Client: The target is a luciferase domain-containing protein from Agarivorans, and the site mixes aromatic rings with charged side chains across strands and loops. How does a helical minibinder cover the rings without leaving buried charges unpaired?

Target sequence: MVLLVEGRRFITQQSSLKQQLHHWLEAQQGVSSVFWPNDKGGFYGFRYKECEFAHFHQSDELDLKLGKNTIAKLGLERPVRSLVHPKRSAGSAWIELAFSDSQDLEKIKDLVKLTISQL

Starting binder: MNEKLMKIAREKIEAAKELKELIREATDEEIILFMSANMGYDPDALYKFLANGGAASDLQSSAYIYVDDIQDDYKDLLEELEEEEAAQ

The two are predicted to dock like this:
Amino acid sequence: MVLLVEGRRFITQQSSLKQQLHHWLEAQQGVSSVFWPNDKGGFYGFRYKECEFAHFHQSDELDLKLGKNTIAKLGLERPVRSLVHPKRSAGSAWIELAFSDSQDLEKIKDLVKLTISQL
Amino acid sequence: MNEKLMKIAREKIEAAKELKELIREATDEEIILFMSANMGYDPDALYKFLANGGAASDLQSSAYIYVDDIQDDYKDLLEELEEEEAAQ
């Protein structure tokens, strides 16, 4: 039972923006969601052609496998991270995309479409 | 030499696939052990992250991506070796 302690969220409750992005992702042709279990609940990932290309973090962030060459070509800035989530190497194919408003969601949607077009 | 290296790369790619599946179902303790042993994290810092309300799933996804990036490196290596062999 993962909901035994009030005020402590162990699992999957998503913000309004995260819910909007989640529903939009599932609406994309060929995209399906996958649930990742763990001891405390889990999180959703997303697949296209059986390849996992994105997943949510508990915060309002989408981790996107955009590809190292595309990240470099677009000059995307990798976010600063805490000691637990260190800055990823320049060679990583994955980039964390934080969102706090609808404009952020639109930029992320464009990058997701680009990612899918590369698969 | 290239034949041996291609064999090793294929083995590493398959091992990474299996490890990604294991990470998907791993416990918090197994993830912390993996991250400390393979990714250079201080295990005390990871336990503090969880104690301060950090999401265990964020640790799990970080470990997954680490392995996925390594797998891609070996896939790239294998492609380069196959191109070199085809050019001979």
């Amino acid at each position: 039972m993962v909901l035994l302690v009030e005020g402590r969220r162990f699992i999957t409750q998503q913000s309004s923006l995260k819910q909007q992005l989640h529903h939009w992702l599932e609406a994309q042709q060929g995209v399906s969601s996958v649930f990742w279990p763990n001891d405390k609940g889990g999180f959703y990932g997303f697949r296209y052609k059986e390849c996992e290309f994105a997943h949510f973090h508990q915060s309002d962030e989408l981790d996107l496998k955009l590809g190292k060459n595309t990240i470099a070509k677009l000059g995307l800035e990798r976010p600063v991270r805490s000691l637990v989530h260190p800055k990823r190497s320049a060679g990583s194919a994955w980039i964390e995309l934080a969102f706090s408003d609808s404009q952020d969601l639109e930029k992320i949607k464009d990058l997701v479409k680009l990612t899918i077009s590369q698969l | 030499m290239n034949e041996k290296l291609m064999k090793i790369a294929r083995e590493k790619i398959e091992a990474a696939k299996e490890l990604k599946e294991l990470i998907r179902e791993a416990t918090d303790e197994e993830i912390i052990l993996f991250m400390s042993a393979n990714m250079g994290y201080d295990p005390d810092a990871l336990y503090k992250f969880l104690a301060n309300g950090g999401a265990a799933s964020d640790l799990q996804s970080s470990a997954y991506i680490y392995v996925d990036d390594i797998q891609d490196d070996y896939k790239d290596l294998l492609e380069e070796l196959e191109e070199e062999e085809a050019a001979q």

Consultant: We can judge change by change. All structures and binding outcomes here are computed, not measured.

Client: Take binder Ala55 to Pro with Asp69 to Arg.

Consultant: This design greatly underperforms the start in silico, with no reliable placement on the target. Ala55 originally touches the target's Gln58, and Asp69 hydrogen bonds to its Ser92 and Ala93 backbone. Proline's rigidity or arginine's reversed charge could be responsible.

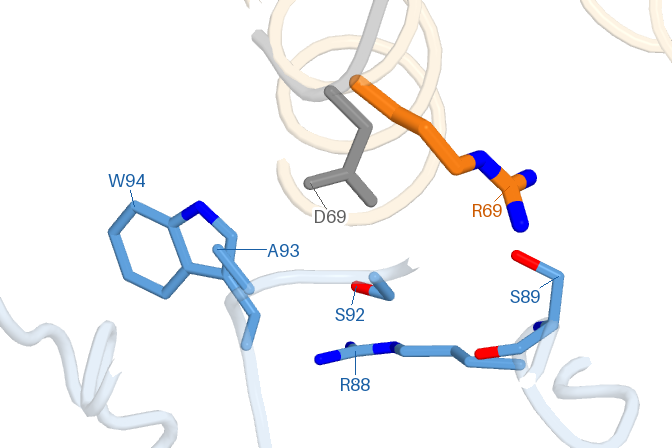
Asp69 to Arg, overlaid on the earlier pose near target Arg88, Ser92 and Ala93, with the old side chain gray, the new orange and target residues blue. The close-ups each come from a single predicted structure, whose polar contacts are dashed; the text goes by what most predictions agree on, which may be fewer bonds.

Client: What about Leu46 to Tyr, in helix 3?

Consultant: It is predicted to strengthen binding. Leucine only grazes the target's Val84, whereas tyrosine rests against its Leu83, as binder Ala45 and Phe49 now do. The larger ring probably covers this hydrophobic loop better. This becomes the best design so far.

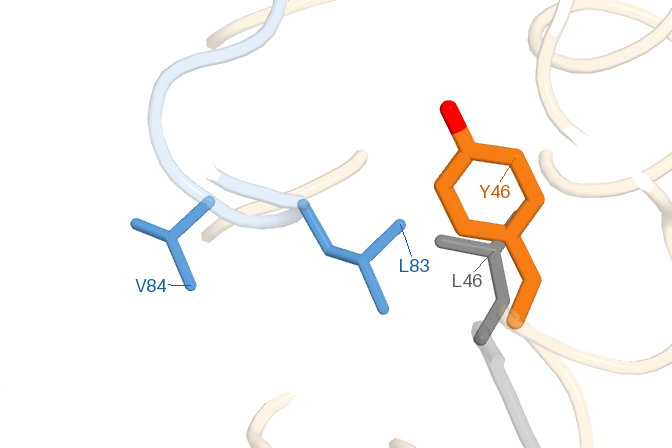
Leu46 to Tyr beside target Leu83 and Val84.

Client: And Leu50 to Val with Asp68 to Ser?

Consultant: The pair underperforms in silico. Neither residue at 50 holds a target contact. Ser68 keeps the hydrogen bond to the target's Trp94 but loses the salt bridge to its Lys65, a plausible cost. Binder Tyr46 also leaves target Leu83.

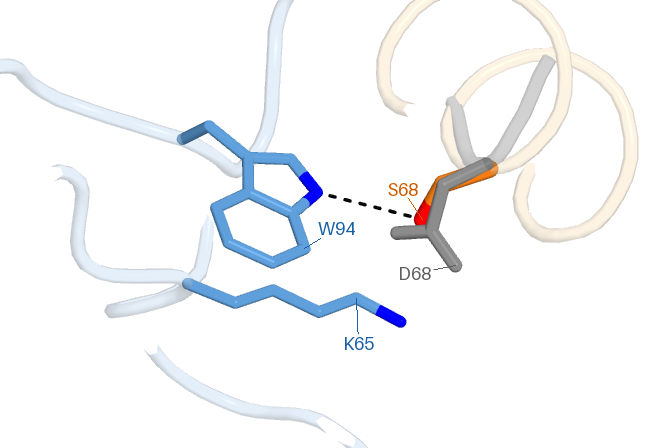
Asp68 to Ser near target Lys65 and Trp94.

Client: Suppose Ser62 goes to Gln and Asp68 to Phe, both in helix 4.

Consultant: Predicted binding weakens sharply, and the binder shifts. Gln62 touches the target's Val84 without serine's hydrogen bond to that backbone. Phe68 meets target Glu52 and Trp94 but cannot form aspartate's salt bridge or hydrogen bond. Added bulk seems a poor exchange for those polar links.

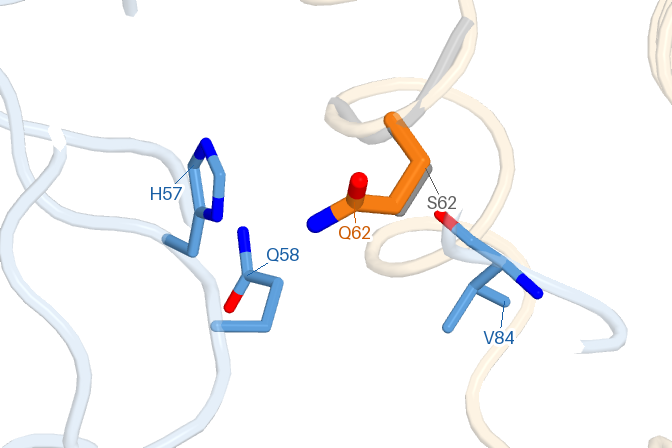
Ser62 to Gln near target His57, Gln58 and Val84, with the old binder overlaid on the new pose.

Client: How about Arg24 to Lys with Ile65 to Glu?

Consultant: Together they outperform the best design so far in silico, and both are kept. Lys24, in helix 1, preserves arginine's contacts, including a salt bridge to target Glu52. Glu65 still lies against the target's His55 and Trp94, and adds a hydrogen bond to His55 and a salt bridge to Arg88. Those may outweigh repulsion from target Asp63, though neither change is tested alone.

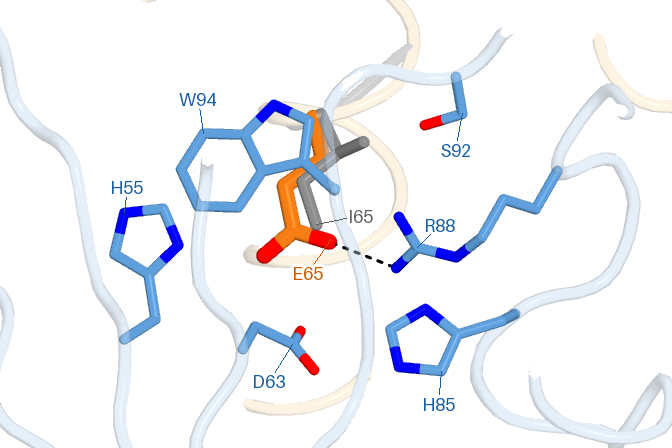
Ile65 to Glu among target His55, Asp63, Arg88 and Trp94.

Client: What do Met35 to Leu and Tyr64 to Glu do?

Consultant: They are predicted to weaken binding, and the pose moves. Position 35 trades the target's Pro86 for Gly41. Tyr64 covers target Trp36, Glu52 and His55, while glutamate finds no lasting partner. That partly aromatic, partly acidic patch probably suits a ring better than another negative charge.

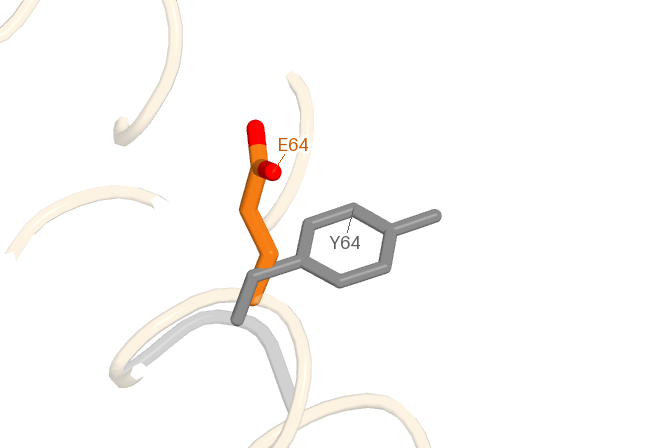
Tyr64 to Glu, with the old binder overlaid on the new pose and no target residue close enough to draw.

Client: And Asn52 to Phe, in helix 3?

Consultant: It underperforms in silico. Neither side chain settles against the target, so direct contacts don't explain this. Elsewhere, binder Tyr46 and Ser62 lose their links to target Leu83 and Val84.

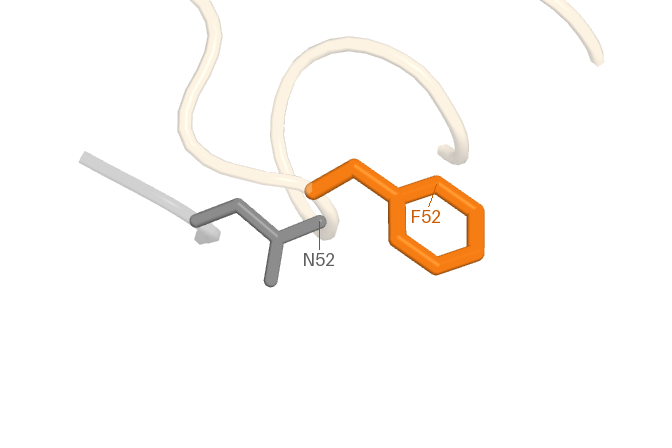
Asn52 to Phe, with no target residue near enough to show.

Client: What happens with Ser62 to Asn?

Consultant: Weaker binding is predicted. Both residues hydrogen bond to the target's Val84 backbone, but only serine also bonds to and touches its His85. The small hydroxyl seems to fit better in this setting.

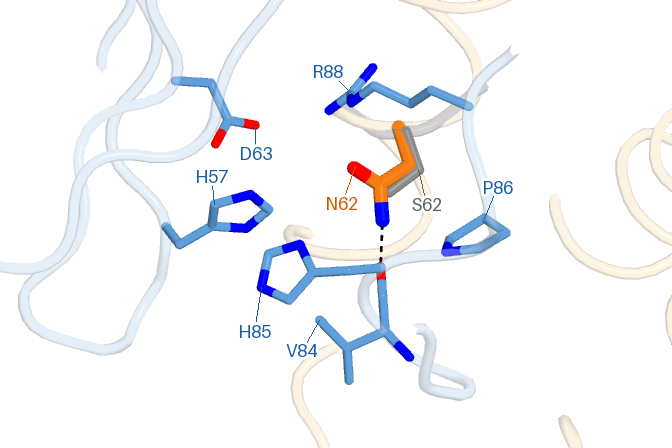
Ser62 to Asn beside target Val84 and His85.

Client: Consider Asp28 to Glu with Asp68 to Glu.

Consultant: This design underperforms badly in silico, and its placement is uncertain. Asp28, in helix 2, has no stable partner beforehand, while Asp68 engages the target's Lys65 and Trp94. Charge is conserved, so side-chain length may matter, though either change could be the cause.

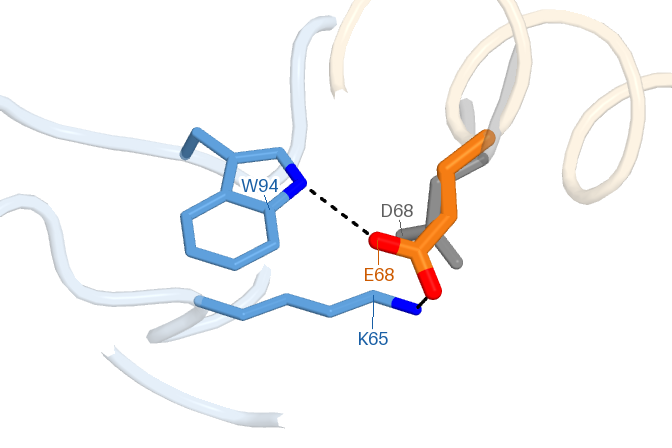
Asp68 to Glu near target Lys65 and Trp94.

Client: What of Ala45 to Trp with Tyr46 to Met?

Consultant: Predicted binding is about unchanged, so neither is kept. Met46 gives up tyrosine's contact with target Leu83. Trp45 reaches target Pro86, where alanine only brushes Leu83, while binder Met35 and Met39 leave that proline. Gains and losses may cancel.

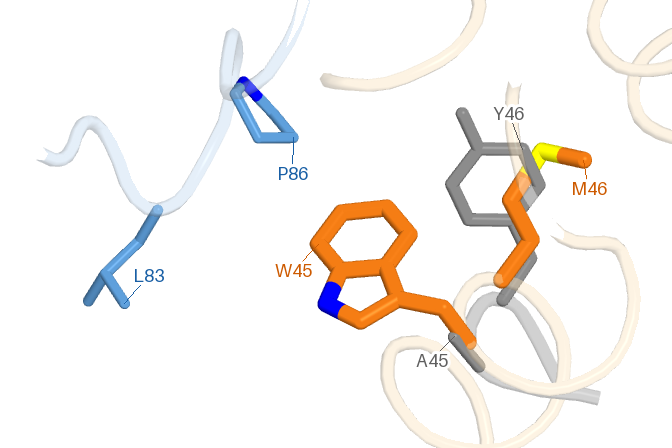
Ala45 to Trp and Tyr46 to Met by target Leu83 and Pro86.

Client: And Met39 to Gly with Tyr46 to Ala?

Consultant: The design underperforms in silico. Met39, in helix 2, lies against the target's Pro86 and Lys87, and Tyr46 against its Leu83. Neither small replacement maintains contact, which likely leaves that loop less covered.

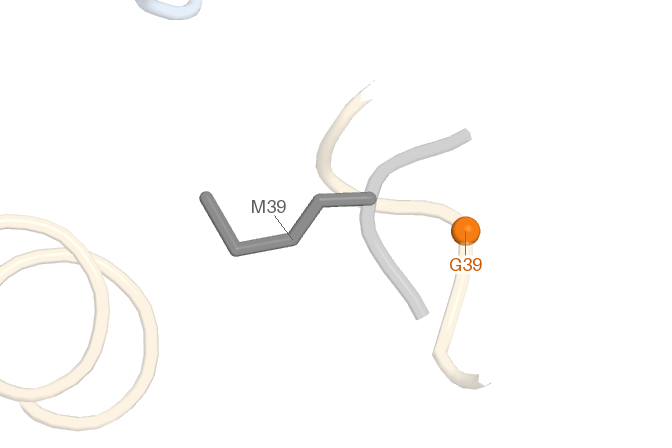
Met39 to Gly, with the old binder overlaid on the new pose and no target residue within drawing range.

Client: Take Met39 to Arg with Glu65 to Ile.

Consultant: These are predicted to weaken binding greatly. Arg39 keeps the target's Pro86 and hydrogen bonds to its Lys87 backbone, but brings positive charge to a basic loop. Ile65 keeps the packing yet loses glutamate's bonds to target His55 and Arg88. Both changes could contribute.

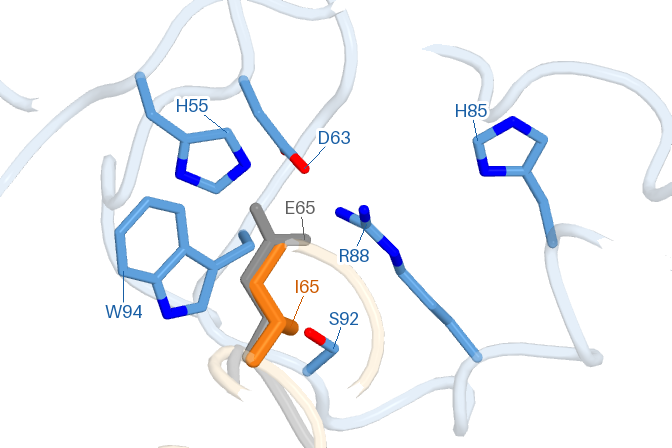
Glu65 to Ile among target His55, Asp63, Arg88 and Trp94.

Client: How do Ser57 to Trp and Gln60 to Ala fare?

Consultant: They outperform the best design so far in silico and are carried forward. In helix 4, Ser57 touches only the target's Phe43, whereas tryptophan spans Phe43, His57 and Gln58. Ala60 retains glutamine's contact with target Trp36, and binder Asp28 gains a salt bridge to target Lys40. The broad indole plausibly helps, although alanine may share the credit.

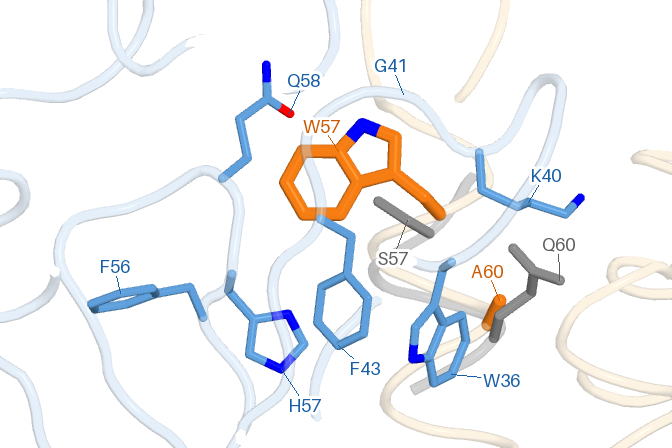
Ser57 to Trp and Gln60 to Ala near target Trp36, Phe43, His57 and Gln58.

Client: What about Ala45 to His?

Consultant: It underperforms by a wide margin in silico. Both residues merely skim the target's Leu83, so local contacts don't explain the drop. The effect may be indirect, since binder Asp28 loses target Lys40 and binder Met39 loses target Pro86.

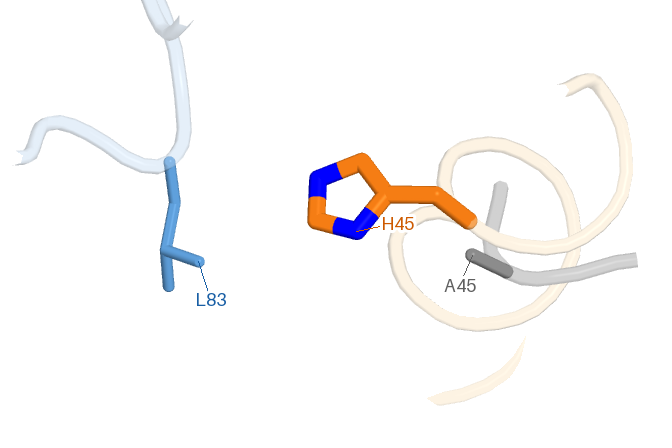
Ala45 to His beside target Leu83.

Client: And Glu80 to Lys?

Consultant: It makes little difference to predicted binding and is not adopted. Neither side chain, late in helix 4, engages the target, which probably explains why reversing the charge is tolerated.

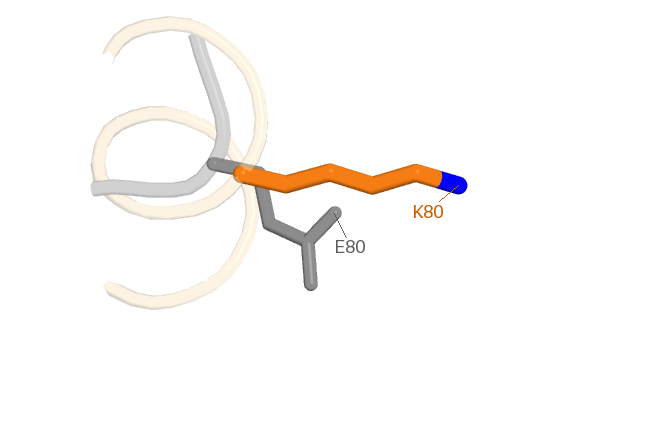
Glu80 to Lys, with no target residue close enough to appear.

Client: Suppose Asp28 goes to Asn and Ser62 to Asn.

Consultant: The design comes out level in silico, so both changes are set aside. Asn28 loses the salt bridge to target Lys40. Asn62 keeps the bond to the target's Val84 backbone and adds contact with Pro86. Serine has no bond to target His85 in the best design so far, so there may be less to lose than before.

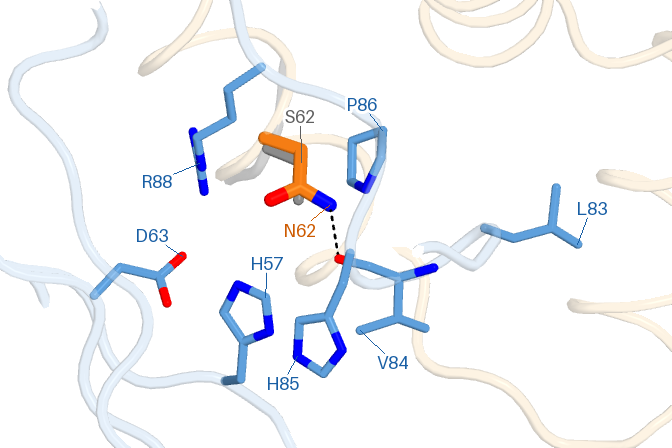
Ser62 to Asn near target Val84, His85 and Pro86.

Client: What about Trp57 to Ser with Glu65 to Ile?

Consultant: That is predicted to weaken binding. Ser57 keeps only the target's Phe43, losing His57 and Gln58, and Ile65 again forfeits the polar bonds to target His55 and Arg88. This fits the earlier gains without separating the two effects.

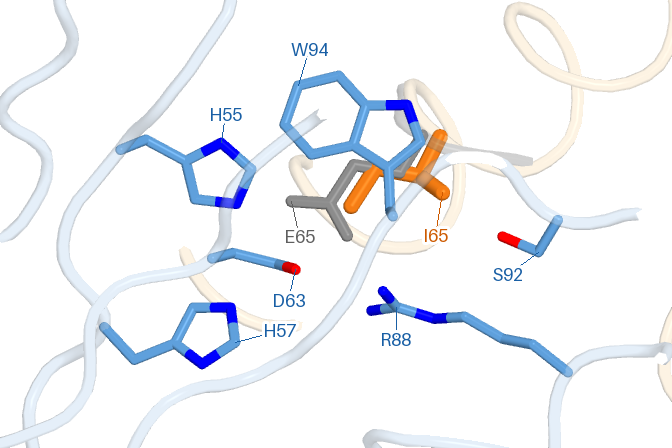
Glu65 to Ile near target His55, Arg88 and Trp94.

Client: Which design is best overall?

Consultant: The one combining Arg24 to Lys, Leu46 to Tyr, Ser57 to Trp, Gln60 to Ala and Ile65 to Glu. It far outperforms the start in silico, with a confidently predicted interface.

Final binder: MNEKLMKIAREKIEAAKELKELIKEATDEEIILFMSANMGYDPDAYYKFLANGGAAWDLASSAYEYVDDIQDDYKDLLEELEEEEAAQ

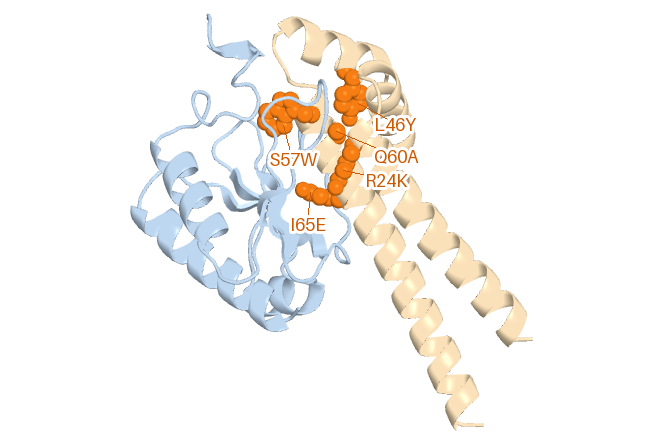
The final complex, with the target pale blue, the binder pale orange and side chains that differ from the start as orange spheres.

Client: So what does this target want from a binder?

Consultant: The predictions favor a helix 4 that combines rings with well-placed acids. Binder Trp57 covers target Phe43, His57 and Gln58, and binder Tyr64 covers target Trp36, Glu52 and His55, with a small alanine sufficing at 60. Binder Glu65 pairs with target His55 and Arg88, Asp68 with target Lys65 and Trp94, and Asp69 with target Ser92 and Ala93.

Along the target's loop from Leu83 to Pro86, they favor hydrophobic cover from binder Met39, Tyr46 and Phe49, plus a small hydrogen-bonding residue at 62, most consistently serine.

They disfavor histidine at binder position 45 and phenylalanine at 52. Designs that replace Asp68 or Asp69, remove the ring at 64, return to isoleucine at 65, or shrink both 39 and 46 also fare worse in silico, though those lessons come from paired changes.